# Substitutions in a minibinder against a dodecin domain-containing protein

The target is a dodecin domain-containing protein from Burkholderiaceae, and the sequence used may represent only one domain. Its site consists mainly of β-strands, with a neighboring helix, and offers backbone hydrogen bonds, hydrophobic patches and charged side chains.

Target sequence: MKLPPIIPITQEGAGKPPRRPNDETTSLFLEPIMNDHVYKLIELTGSSRESSDDAIRNAISKAAKTVRNLHWFEVTDMRGHIEGDQVAHWQVTLKVGLRIDD

Starting binder, 74 residues: QDLRGRDFVIRLTGYRPNPLPDATPRIDGDTLTITLRIRDGDRTWTFIFRLTPGEPPEVESNAPPEVPAEATLQ

Folding the sequences together gives this model.
Amino acid sequence: MKLPPIIPITQEGAGKPPRRPNDETTSLFLEPIMNDHVYKLIELTGSSRESSDDAIRNAISKAAKTVRNLHWFEVTDMRGHIEGDQVAHWQVTLKVGLRIDD
Amino acid sequence: QDLRGRDFVIRLTGYRPNPLPDATPRIDGDTLTITLRIRDGDRTWTFIFRLTPGEPPEVESNAPPEVPAEATLQ
């Protein structure tokens, strides 16, 4: 029943608030936003020998260097490979949402 | 039937968390225990998976049905 909120990777979220020219607090925040933006979804797999968290950071860090308007991501799969009594490496797959400009 | 050389997969279905889900593995004999934490605002949902080759996965969780997660040995 509960959907998580879309949380942007950048400073802008879905349905971003209008930019404020002044410090008026109520009128600018309360404008109904009809958010008609189109988003592209790309799928990435990050890897790490350290942890699942590091695998995610590696994927996002690399994508951020070449792709503009990253807005959110969702982890869909976390895979680990076992060697001996340890997890030797991680591969974490995520979908990244980015806003199409224009 | 042992864990050596196997992969495991955690699938997060129907939930899109931020901040990041955190999976901590522990291997004890032939059982892989994975503690998965998913944060949802101020709440944290925890899944404990116990995966043993040749046996069905076991799971213990405090999450509601809307937050499903599954883990399997490959």

The binder's first strand pairs with the target backbone from Thr76 to Ile82, while its second lies across target Phe73, Val75, Met78, Val87 and Trp90. All structures and binding changes here come from a computational model of the interface, not from measurement. Each variant is built on and compared with the current lead, initially the starting binder, and substitutions always refer to the binder.

## The strand pairing near target Ile82

The substitution p.Arg6His alters a residue whose backbone hydrogen-bonds to target Ile82. Think of it as a predicted downgrade to binding. Histidine keeps that bond, so the contacts do not explain the loss.

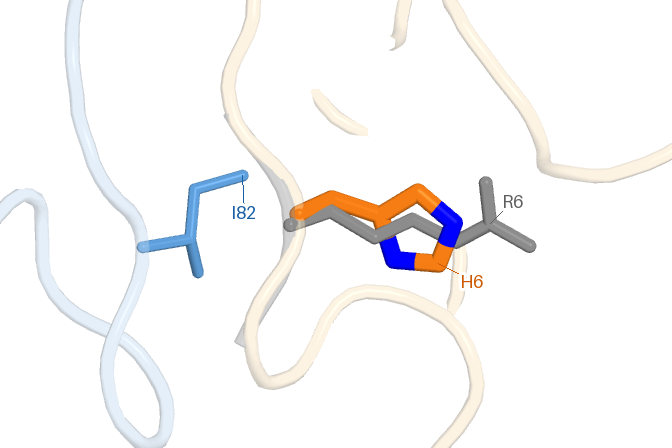
The p.Arg6His substitution beside target Ile82, with the old side chain gray, the new one orange and target residues blue, as in all close-ups. Each close-up shows one of several predicted models, with close polar atoms joined by dashes; the description keeps to bonds found in a majority of the models.

In p.Phe8His + p.Arg16Met, the original Phe8 pairs with the backbone of target Gly80 and packs against Gly80, Ile82, Val87 and Trp90, whereas Arg16 only grazes target Glu74. The model says the pair greatly weakens the interface. No reliable pose emerges. A polar ring probably suits this hydrophobic patch poorly, although the two effects are not separated.

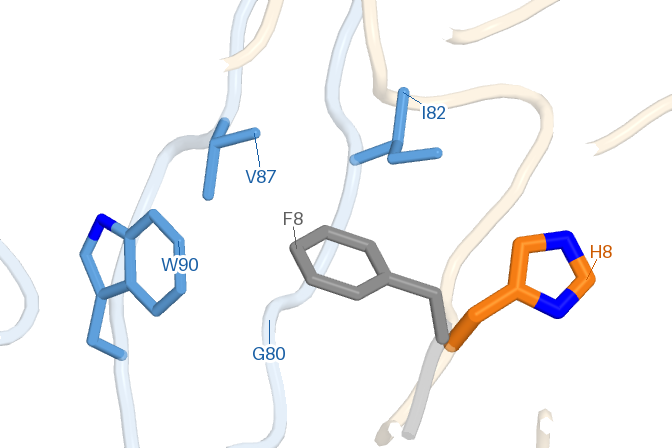
The p.Phe8His substitution, overlaid on the earlier pose with target Gly80, Ile82, Val87 and Trp90.

The variant p.Phe8Asn + p.Tyr15Gln replaces the same phenylalanine and a loop tyrosine with no stable target contact. If we introduce both, we expect much looser binding. The model cannot place this binder with confidence. Lost nonpolar packing at position 8 is a plausible cause, but Gln15 may contribute.

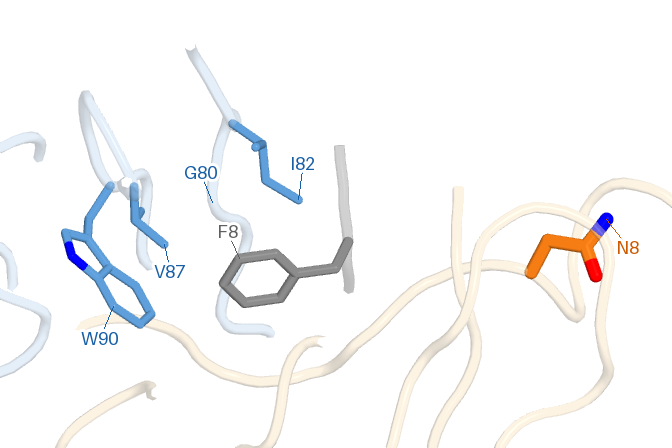
The p.Phe8Asn substitution, overlaid on the earlier pose with target Gly80, Ile82, Val87 and Trp90.

In p.Asp7His + p.Ile27Tyr, the outgoing aspartate forms a salt bridge with target Arg79 and a hydrogen bond with His81, and the isoleucine rests on target Ile82, Asp85 and Gln86. Think of this pair as a large predicted downgrade. The pose becomes uncertain. Removing the salt bridge, crowding position 27, or both could be responsible.

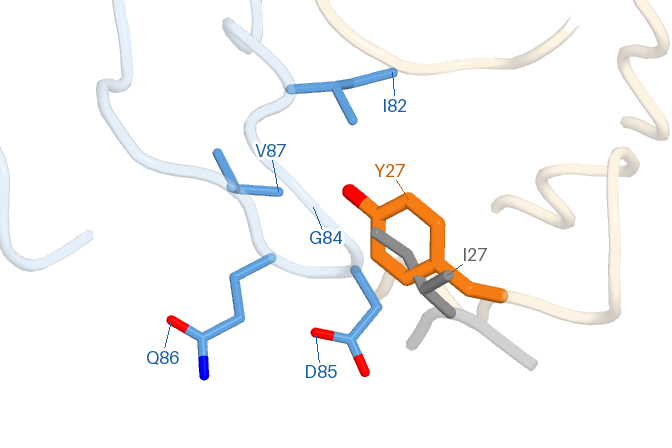
The p.Ile27Tyr substitution near target Ile82, Asp85, Gln86 and Val87.

With p.Phe8Ile, the ring lying on target Gly80, Ile82, Val87 and Trp90 gives way to a branched aliphatic group. The model says the interface stays about as strong, and the lead is unchanged. Ile8 retains the backbone bond and the packing on Gly80 and Trp90, while binder Gln74 gains a hydrogen bond to target Arg79. Hydrophobic character seems to matter more here than aromaticity.

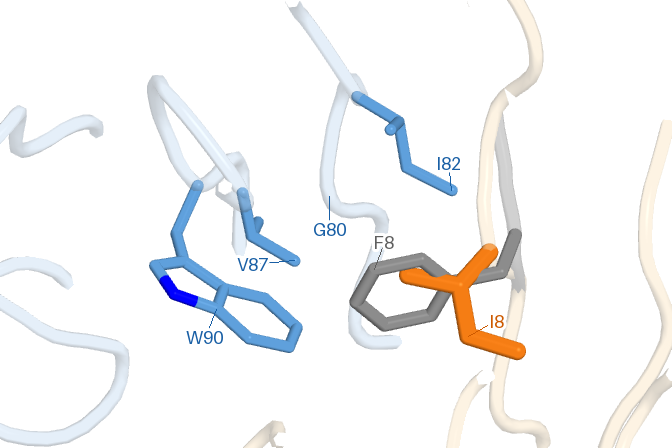
The p.Phe8Ile substitution with target Gly80, Ile82, Val87 and Trp90.

## The center of the site around target Met78

The variant p.Asp22Ala + p.Asp40Asn removes one negative charge close to target Asp53 and another with no persistent target contact. If we introduce it, we expect steady binding, so it is not retained. The pose shifts, Ala22 only brushes target Ser52, Asp53 and Met78, and Asn40 makes no lasting contact. Relieving the repulsion brings no evident gain in this combination.

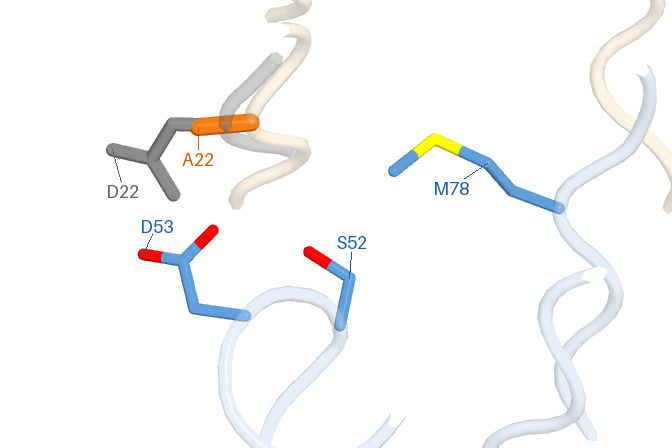
The p.Asp22Ala substitution near target Ser52, Asp53 and Met78.

The substitution p.Ile10Tyr changes a residue that both pairs with the backbone of target Met78 and packs against it. Think of it as a severe downgrade to predicted binding. No dependable pose is found, perhaps because the large ring cannot fit between the paired strands and their neighbors.

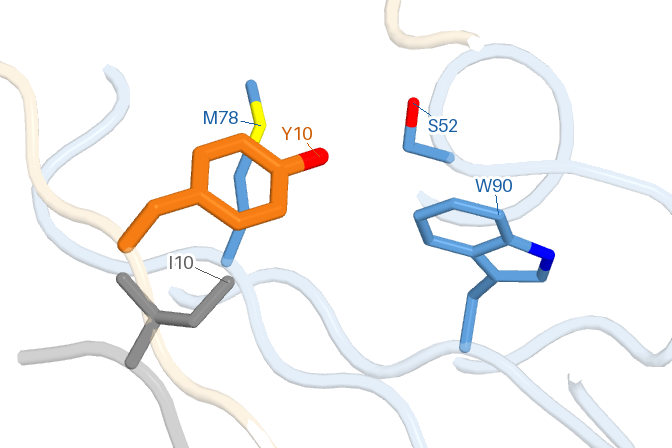
The p.Ile10Tyr substitution with target Ser52, Met78 and Trp90.

The variant p.Ile10His puts a smaller, more polar ring in place of that isoleucine on target Met78. The model says it sharply weakens the interface. The placement is again unreliable. Together, the two results suggest a need for compact aliphatic packing, helped by isoleucine's preference for strands.

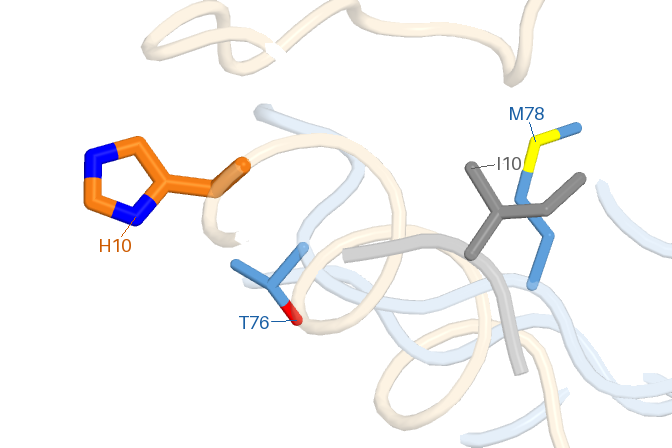
The p.Ile10His substitution, overlaid on the earlier pose with target Thr76 and Met78.

In p.Arg11Lys, the original arginine forms a salt bridge with target Asp77 but also lies near the positive Arg79. If we introduce lysine, the forecast is steady binding, and the lead stands. Lys11 keeps the bridge and no longer approaches Arg79, suggesting that either cation serves.

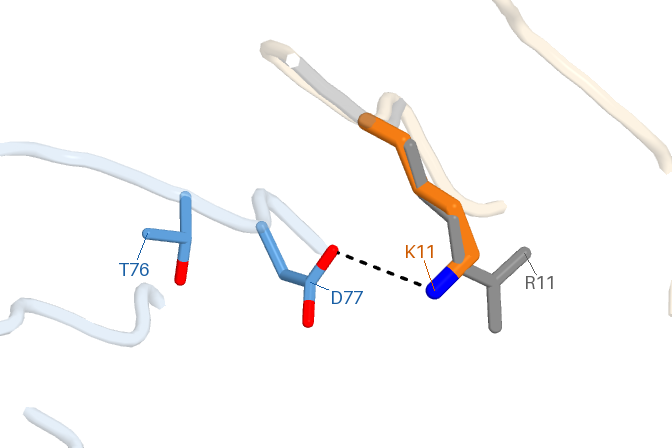
The p.Arg11Lys substitution beside target Thr76 and Asp77.

## The first strand and its flanking loops

The substitution p.Arg4Trp replaces a loop residue in marginal contact with target Ile82 and Gly84. Think of it as neutral for predicted binding. Trp4 packs against target Glu83 and Gly84, but this peripheral, partly polar surface probably rewards a large ring little, and it is not adopted.

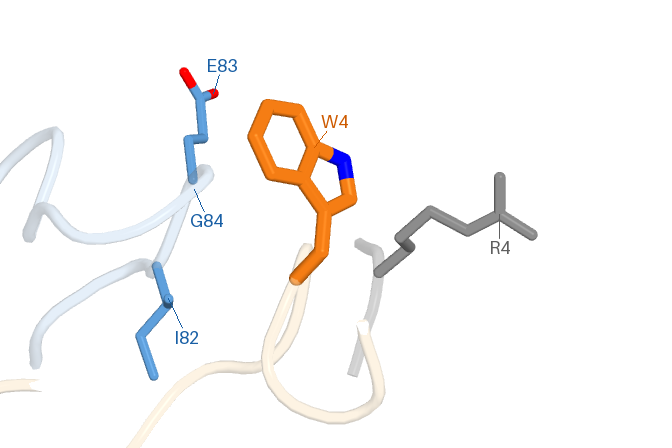
The p.Arg4Trp substitution with target Ile82, Glu83 and Gly84.

With p.Phe8Lys, a charged side chain replaces the ring packed on target Gly80, Ile82, Val87 and Trp90. The model says the interface is greatly weakened. It finds no convincing pose, probably because burying a charge here is costly. This single substitution supports the hydrophobic preference suggested by the histidine, asparagine and isoleucine variants.

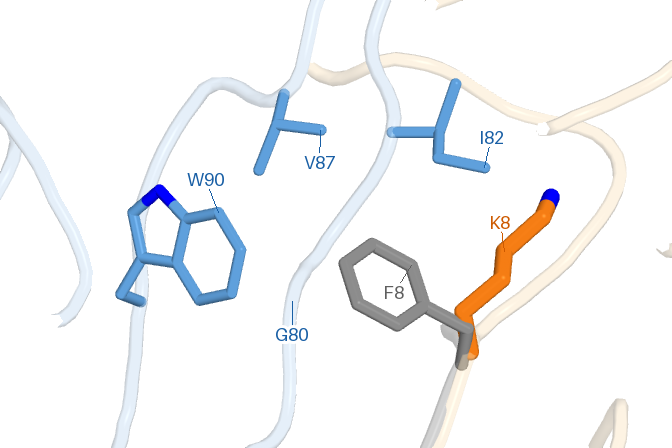
The p.Phe8Lys substitution, overlaid on the earlier pose with target Gly80, Ile82, Val87 and Trp90.

The variant p.Tyr15His changes the loop tyrosine that has no consistent contact with the target. If we introduce it, we expect tighter binding, and it becomes the current lead. His15 also lacks a stable contact, but binder Pro21 now packs on target Ile56. The effect may be indirect, through the loop's shape, though the contacts do not establish this.

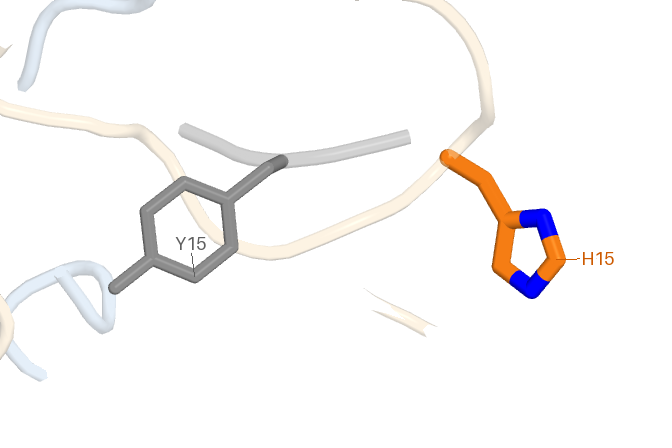
The p.Tyr15His substitution, with no target residue close enough to be drawn.

In this lead, Asp7 packs against and hydrogen-bonds to target His81, while Asp40 has no steady partner. Think of p.Asp7Arg + p.Asp40Gln as neutral for predicted binding, leaving the lead in place. Arg7 keeps the packing without the hydrogen bond, and Gln40 remains unengaged. The negative charge at position 7 appears dispensable in this background.

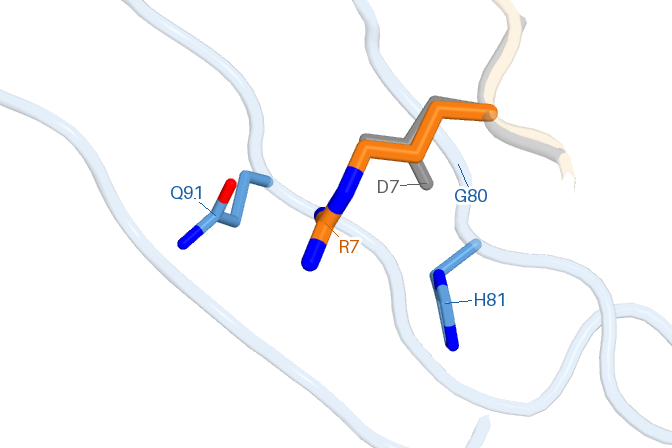
The p.Asp7Arg substitution near target Gly80, His81 and Gln91.

The variant p.Val9Arg + p.Asp22Thr replaces a valine resting on target Arg79 and the aspartate pressed against the like-charged target Asp53. The model says the pair strengthens the interface, and both substitutions join His15 in the current lead. Arg9 forms a salt bridge with target Asp77, despite lying near Arg79, while binder Arg11 loses its bridge and its own proximity to Arg79. Thr22 hydrogen-bonds to Asp53, plausibly turning repulsion into attraction. Binder Asn18 gains a backbone bond to target Phe73, and Ala23 loses its packing on target Met78. Neither substitution can be credited alone.

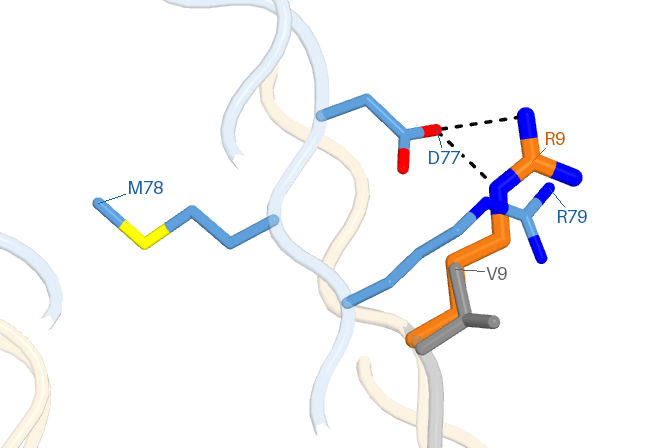
The p.Val9Arg substitution with target Asp77, Met78 and Arg79.

## The stretch from target Trp72 to Thr76

The substitution p.Leu12Pro affects a residue that packs on target Val75 and Thr76 and pairs with the Thr76 backbone. If we introduce it, we expect looser binding. Pro12 touches target Val75 and Met78 but loses the backbone bond, probably because proline has no amide hydrogen. Binder Pro17 also leaves target Trp72, and Asn18 loses its backbone bond to Phe73.

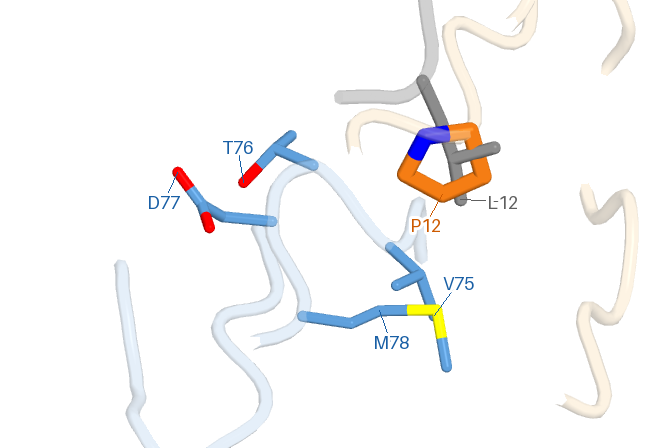
The p.Leu12Pro substitution with target Val75, Thr76, Asp77 and Met78.

The variant p.Leu12Pro + p.Leu20Pro replaces that leucine and another lying on target Phe73. Think of it as a predicted downgrade. Pro20 reaches target Ile56 as well as Phe73, and binder Ala23 regains target Met78 as Pro21 loses it. The added packing apparently does not offset the missing backbone bonds to target Thr76 and Phe73.

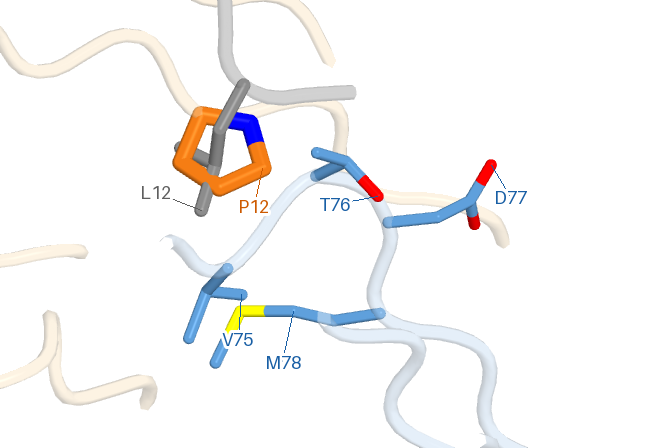
The p.Leu12Pro substitution in the variant also carrying p.Leu20Pro, near target Val75 to Met78.

In p.Leu12Pro + p.Pro19His, the leucine paired with target Thr76 changes along with a proline that skims target Phe73. The model says the interface keeps roughly its strength, and the lead is unchanged. Pro12 packs only on target Met78, and His19 has no stable contact. However, binder His15 now packs on target Glu74 and hydrogen-bonds to the Val75 backbone, Ala23 regains Met78, and Asn18 keeps its bond to Phe73. Replacing Pro19 may free the loop to compensate.

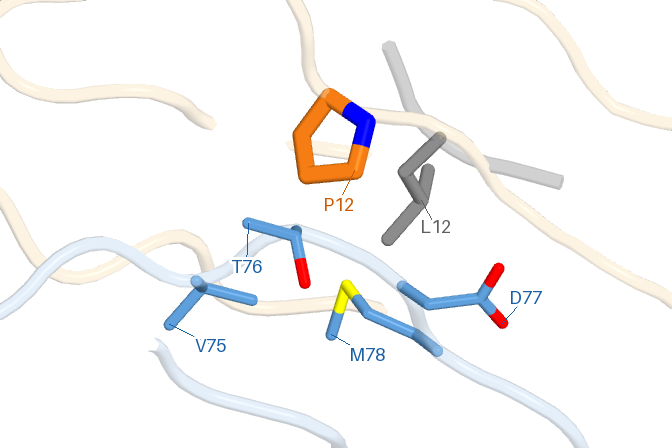
The p.Leu12Pro substitution in the variant also carrying p.Pro19His, near target Val75 to Met78.

The variant p.Leu12Pro + p.Pro68Arg combines the same strand substitution with one at a loop position lacking steady target contact. If we introduce both, the prediction is looser binding. Pro12 touches only target Val75, binder Pro17 loses target Trp72, and Arg68 finds no partner. Nothing seems to replace the lost bond to Thr76.

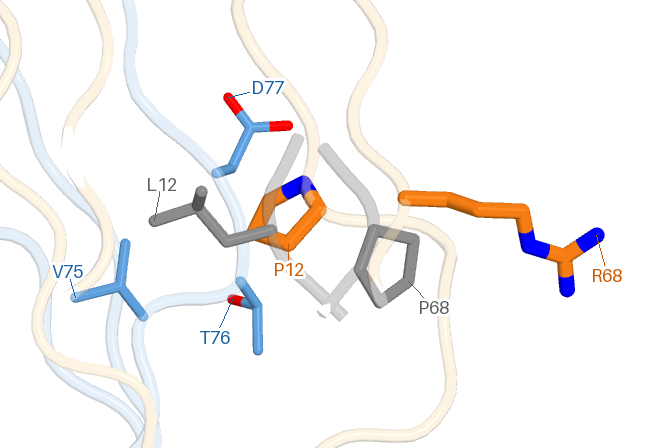
The p.Leu12Pro + p.Pro68Arg variant, with target Val75, Thr76 and Asp77.

In p.Asn18Ser + p.Leu36Ile, the original asparagine packs on target Trp72 and Phe73 and bonds to the Phe73 backbone through both main chain and side chain. Leu36 only grazes target Met78. Think of the pair as a downgrade to predicted binding. Ser18 merely brushes target Glu74 and Val75, Ile36 has no stable contact, and binder Pro17 and Thr22 lose target Trp72 and Asp53, respectively. Serine may be too short to anchor the loop, although its effect is not isolated.

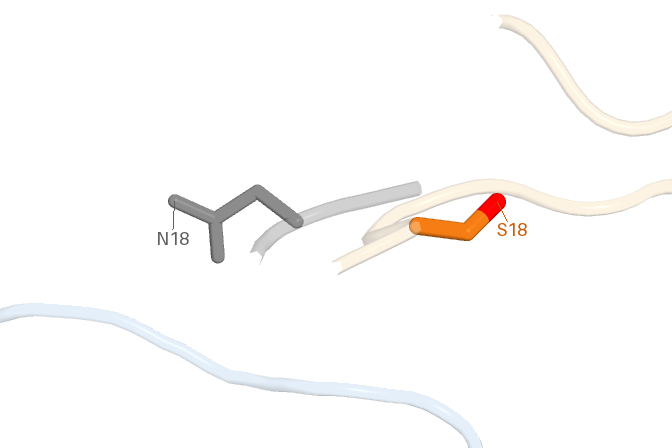
The p.Asn18Ser substitution, with no target residue near enough to be drawn.

## The interface as a whole

The best design carries p.Val9Arg + p.Tyr15His + p.Asp22Thr. Its modelled interface is confident, and its predicted binding is far better than that of the starting binder.

Final sequence: QDLRGRDFRIRLTGHRPNPLPTATPRIDGDTLTITLRIRDGDRTWTFIFRLTPGEPPEVESNAPPEVPAEATLQ

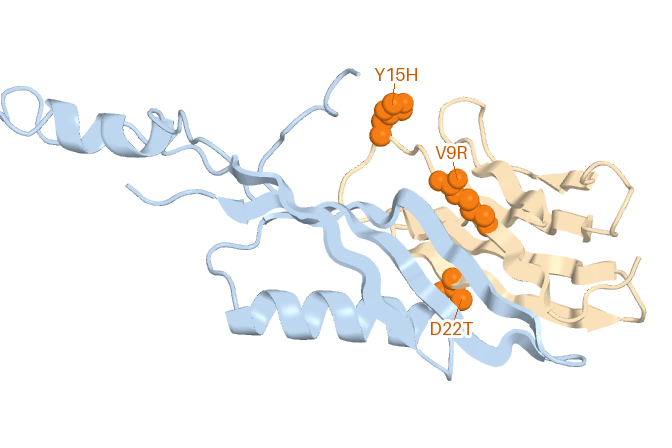
The final complex, with the target pale blue, the binder pale orange and side chains that differ from the start as orange spheres.

The predictions favor a binder strand that pairs with target Thr76, Met78, Gly80 and Ile82. Binder position 8 needs a hydrophobic side chain, phenylalanine or isoleucine, over target Gly80 and Trp90, and position 10 favors isoleucine against target Met78. Leucine at 12 preserves the strand pairing, and asparagine at 18 appears to extend it to target Phe73, while the second strand supplies further nonpolar packing.

Around this core, the predictions favor a cation facing target Asp77, a neutral hydrogen-bond donor at 22 facing target Asp53, and histidine over tyrosine at 15, though the first two improve the design only as a tested pair. They argue against polar or charged residues at 8, tyrosine or histidine at 10, histidine at 6, and proline at 12 unless the adjoining loop compensates.